Client: What surface of the target, a gammaproteobacterial pseudouridine synthase, does this antibody Fv cover?

Target: MSDVRYPALLRALQELKQQMQQQDLWSQVAPSEKALASTQPFCVDTLEFEQWLQFVMVPTFMRMMEQNLALPNQCDISPMAQHMWQQRYDTVQQQIKRIDTLISSGS

Starting design: VH: EVQLLESGGGLVQPGGSLRLSCAASGFAFSLYNMAWVRQAPGKGLEWVSLLQNIADATYYADSVKGRFTISRDNSKNTLFLQMNRLRVEDTAVYFCVRLNPFTGDPSELWGRGTLVTVSS VL: DIQMTQSPSTLSASVGDRVTMTCRASQTIYFFLAWYQQKPGKAPKLLIYQASKLESGIPSRFSGSGSGTEFTLTISSLQPDDVATYYCQQYYLLYTFGLGTKVEIK

Consultant: It covers helices and adjoining loops, roughly from target L36 to M80. Binder residues are marked HC (heavy chain) or LC (light chain), numbered sequentially along each chain; unmarked residues are the target's. All structures and binding effects here are computed, so they are informed guesses rather than measurements.

Client: In the first trial, are HC F102->Y, LC F32->L and LC Y92->T expected to increase affinity?

Consultant: No; a large decrease is expected. HC F102 starts against W52, M57, T60, F61 and P72, a mostly hydrophobic pocket that may not welcome a hydroxyl. The variant cannot be placed reliably, so its contacts explain nothing.

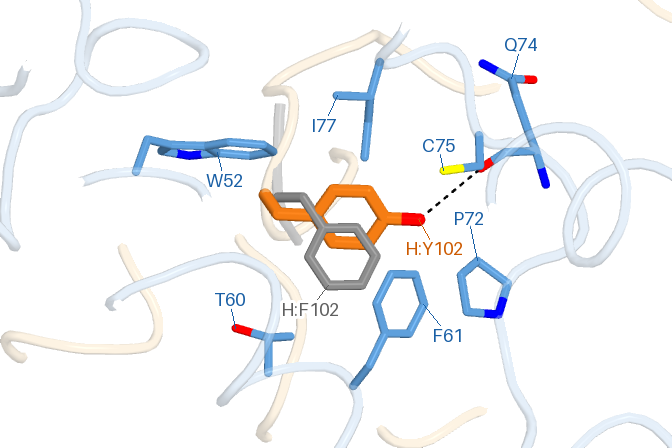
HC F102->Y near target W52 and F61, with the old side chain gray, the new orange and target residues blue. These views use one predicted model apiece and draw its polar contacts as dashes; the text follows the consensus of the predictions, so the two can differ.

Client: Would HC F102->A, LC F31->W and LC L94->N help or hurt?

Consultant: Hurt, badly, the predictions say, again with no dependable pose. Alanine would leave the pocket largely empty, though the LC mutations also disturb contacts, at P79, M80 and T39.

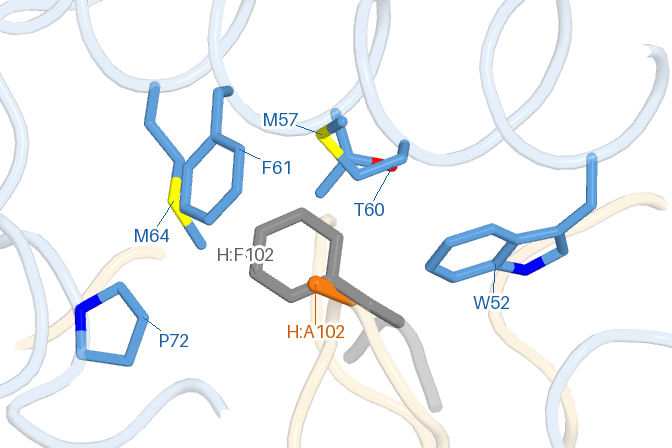
HC F102->A among target W52, M57 and F61.

Client: Do LC F32->W and LC Q50->R leave binding unchanged?

Consultant: No, predicted binding goes up. The larger ring keeps P41 and F42 and reaches M80. Arginine retains the hydrogen bond to D76's backbone and adds contact with F42. Either could help, and both enter the working design.

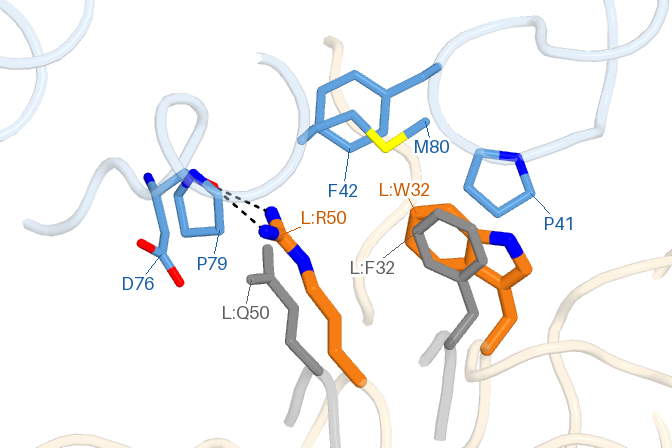
LC F32->W and LC Q50->R beside target F42, D76 and M80.

Client: Are HC S30->D, HC D105->N and LC W32->F harmful or helpful?

Consultant: Very helpful, in the prediction. HC D30 hydrogen-bonds to Q67, HC N105 sheds a charge and grazes T39 and Q40, and LC F32 gives up M80. The HC CDR3 loop resettles: HC N100 bonds to Q74's backbone, and HC F102 swaps its backbone bond from W52 to D76. LC R50 now forms a salt bridge with D76. The credit is shared, and all three carry forward.

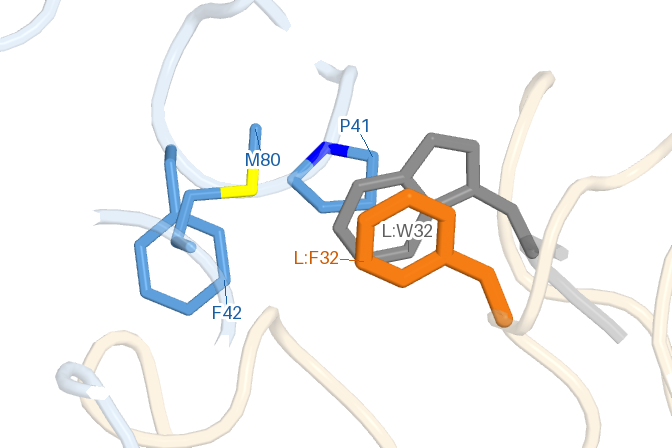
LC W32->F beside target P41, F42 and M80.

Client: Claim: the variant with HC F102->Y and HC T103->L binds about as well as the working design. True or false?

Consultant: False; its predicted binding is far worse. Leucine keeps threonine's partners, Q74, C75 and D76, but tyrosine loses T60 and M64 while touching W52. Perhaps the hydroxyl shifts the ring.

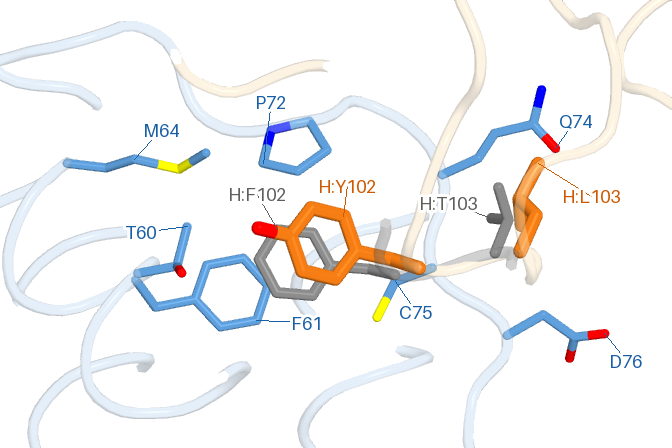
HC F102->Y and HC T103->L near target F61, M64 and C75.

Client: Are HC G104->E and LC L94->Y expected to increase affinity?

Consultant: No; a steep drop is expected, with no credible pose. Glutamate may crowd P41 and F42, which glycine only brushes, or tyrosine may be too bulky against T39.

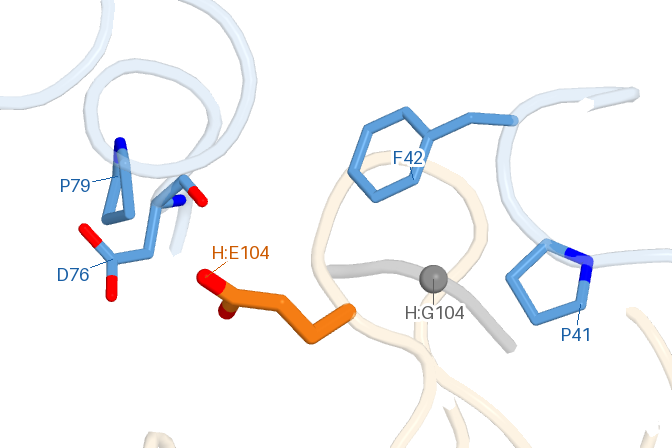
HC G104->E near target P41 and F42.

Client: Would HC G26->W and LC F32->L help or hurt?

Consultant: Hurt, as modelled. HC W26 gains a backbone bond with A70, but leucine holds only P41. Losing the aromatic contact with F42 plausibly outweighs that gain.

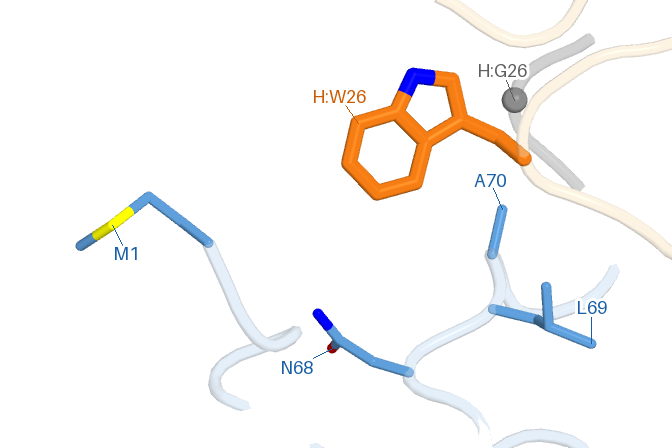
HC G26->W beside target L69 and A70.

Client: Do HC Y59->M and LC F32->L leave binding unchanged?

Consultant: No, computed binding falls sharply. Methionine still rests on T39, but leucine leaves both P41 and F42, again suggesting that this spot prefers a ring.

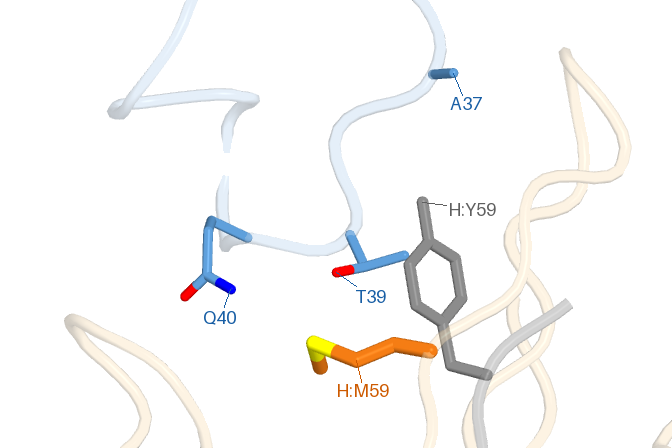
HC Y59->M beside target T39.

Client: Are HC D30->Q, HC Q52->N and HC F102->A harmful or helpful?

Consultant: Very harmful, by prediction. The polar replacements keep their hydrogen bonds, to Q67 and S38's backbone. Alanine retains only T60, so the vacated pocket is the likeliest cause.

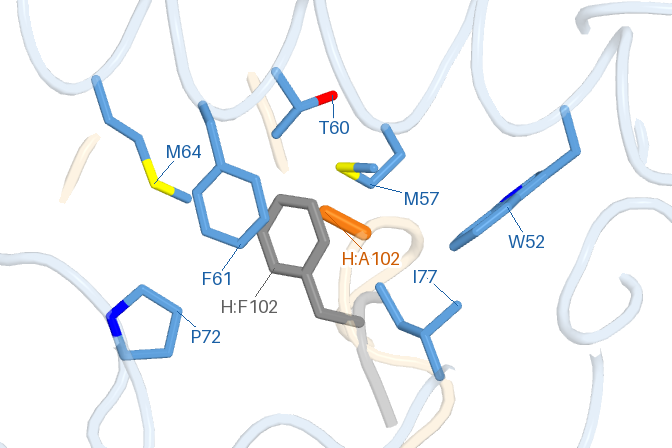
HC F102->A among target T60, F61 and M64.

Client: Claim: LC E55->N with LC L93->Y binds about as well as the working design. True or false?

Consultant: True, about equally in the prediction. LC N55 still just skims Q74, and tyrosine lies on Q40 as leucine does. Neither is kept.

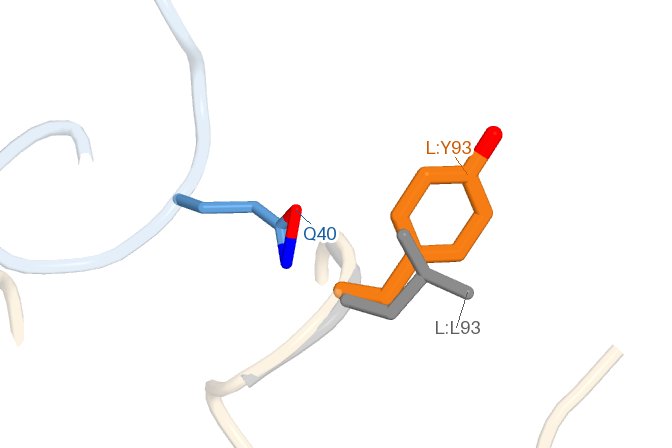
LC L93->Y beside target Q40.

Client: Are HC Y59->V, HC N100->G and HC F102->Y expected to increase affinity?

Consultant: No; a large decrease is expected. Valine scarcely reaches T39, glycine drops the bond to Q74's backbone, and tyrosine trades the pocket contacts for W52 alone.

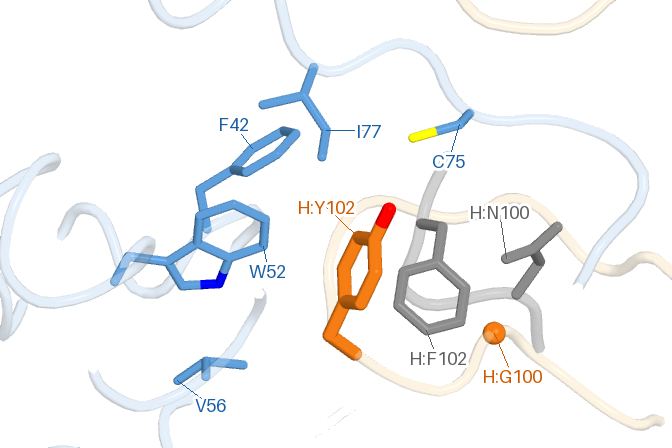
HC F102->Y and HC N100->G near target W52 and C75, with the old binder laid onto the new pose.

Client: Would HC I54->V, LC F32->L and LC Y49->N help or hurt?

Consultant: Hurt considerably, the model suggests, and the pose is uncertain. All three shrink contacting side chains: HC I54 on L36 and A37, LC F32 on P41 and F42, and framework LC Y49 on Q74 and D76.

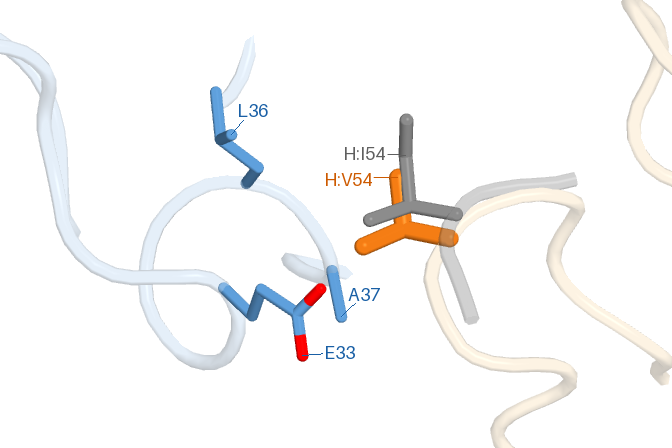
HC I54->V near target L36 and A37.

Client: Do HC Q52->S, LC R50->Q and LC E55->L leave binding unchanged?

Consultant: Yes, predicted binding is about unchanged, so the working design stays. Serine bonds to A37's backbone instead of S38's, glutamine replaces the D76 salt bridge with a backbone bond, and leucine settles against Q74. The salt bridge seems dispensable, or compensated.

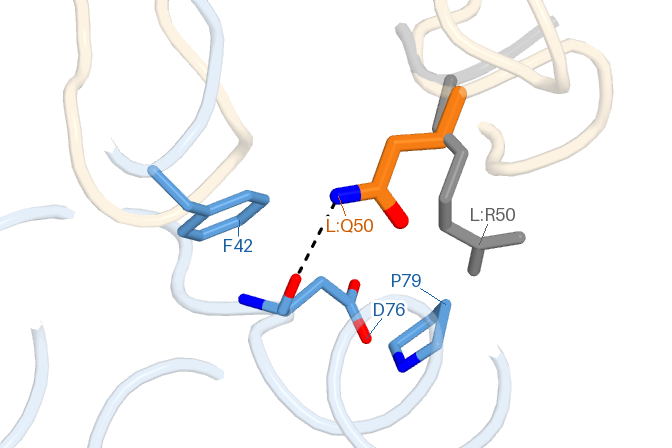
LC R50->Q beside target D76 and P79.

Client: Are HC F27->Q and LC S56->N harmful or helpful?

Consultant: Neither, by prediction, and neither is adopted. HC position 27 stays peripheral, near L69. Asparagine bonds to Q74 and S104's backbone, but the HC D30 bond to Q67 disappears, so gains and losses may cancel.

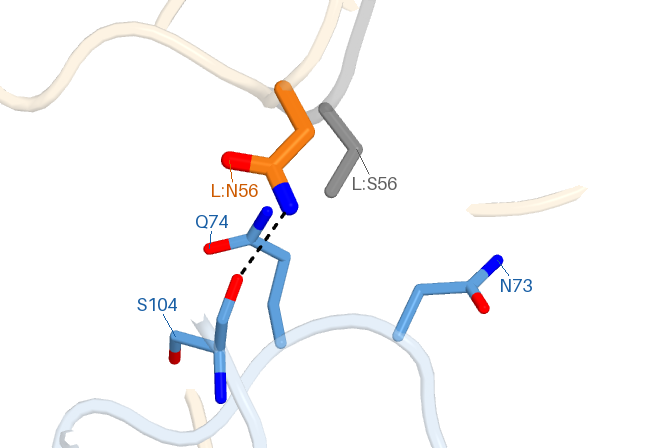
LC S56->N near target Q74 and S104.

Client: Claim: HC N105->T with LC Y49->E binds about as well as the working design. True or false?

Consultant: False; it is predicted to bind far worse. Threonine loses a faint contact with T39 and Q40. Glutamate gives up tyrosine's hydrogen bond to Q74 and its packing on Q74 and D76, whose negative charge may also repel it.

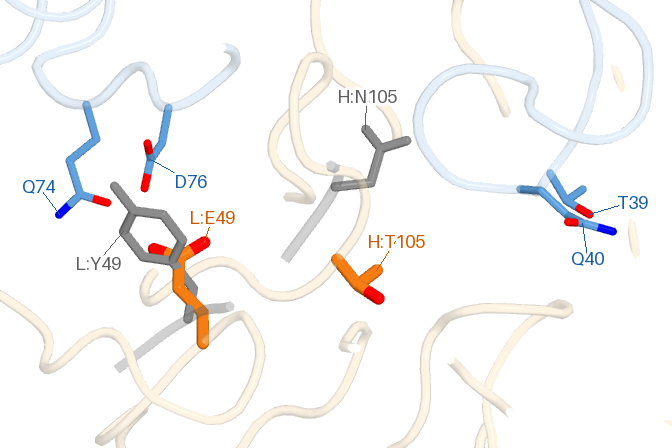
LC Y49->E and HC N105->T near target Q74, D76 and Q40.

Client: Are HC N100->I and LC Y91->Q expected to increase affinity?

Consultant: No; a large loss is expected, and no pose is trustworthy. Isoleucine's side chain cannot hydrogen-bond to Q74's backbone. LC Y91 only brushes P41, but might support the binder's loops.

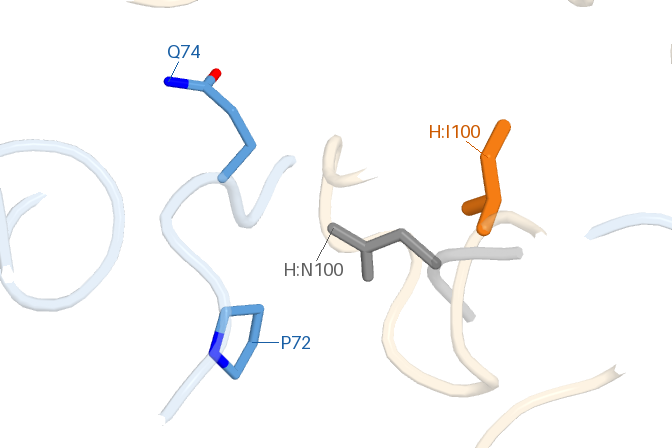
HC N100->I near target P72 and Q74, with the variant laid onto the earlier pose.

Client: Would LC Y49->E and LC Y92->P help or hurt?

Consultant: Hurt greatly, as computed, leaving the placement unresolved. The tyrosine on Q74 and D76 is gone again, and proline may distort the backbone where LC Y92 bonds to Q40.

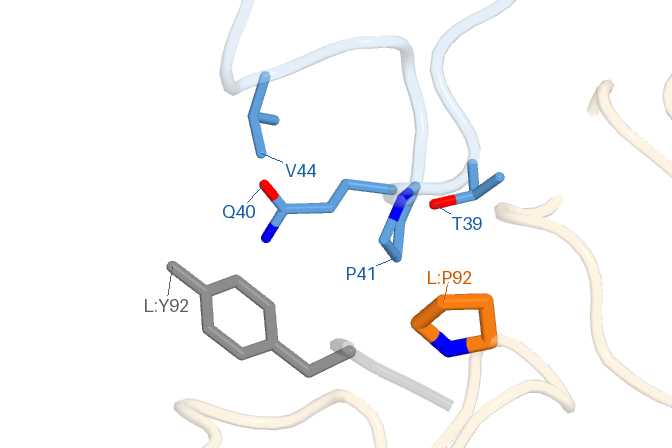
LC Y92->P near target Q40 and P41, with the variant laid onto the earlier pose.

Client: Which design comes out best?

Consultant: The one from the fourth trial, with HC S30->D, HC D105->N and LC Q50->R relative to the start. It has a confidently modelled interface and far better predicted binding.

Final design: VH: EVQLLESGGGLVQPGGSLRLSCAASGFAFDLYNMAWVRQAPGKGLEWVSLLQNIADATYYADSVKGRFTISRDNSKNTLFLQMNRLRVEDTAVYFCVRLNPFTGNPSELWGRGTLVTVSS VL: DIQMTQSPSTLSASVGDRVTMTCRASQTIYFFLAWYQQKPGKAPKLLIYRASKLESGIPSRFSGSGSGTEFTLTISSLQPDDVATYYCQQYYLLYTFGLGTKVEIK

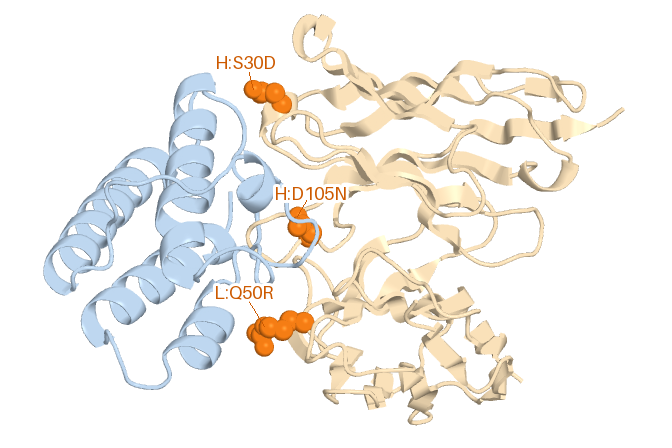
The final complex, target pale blue and binder pale orange, with changed side chains as orange spheres.

Client: What does this target want from a binder?

Consultant: The predictions favor phenylalanine at HC 102, filling the pocket around M57, F61, M64 and P72; an aromatic ring at LC 32 against P41 and F42; tyrosine at LC 49 on Q74 and D76; and asparagine at HC 100 bonding to Q74's backbone. HC D30, HC N105 and LC R50 belong to the best combination, though the Q67 bond and D76 salt bridge appear replaceable. HC 27 and 52 and LC 55, 56 and 93 look tolerant.

Since mutations come in groups, each preference is an inference. The predictions argue against tyrosine or alanine at HC 102, leucine at LC 32, and glutamate or asparagine at LC 49, and more tentatively against glutamate at HC 104 or proline at LC 92.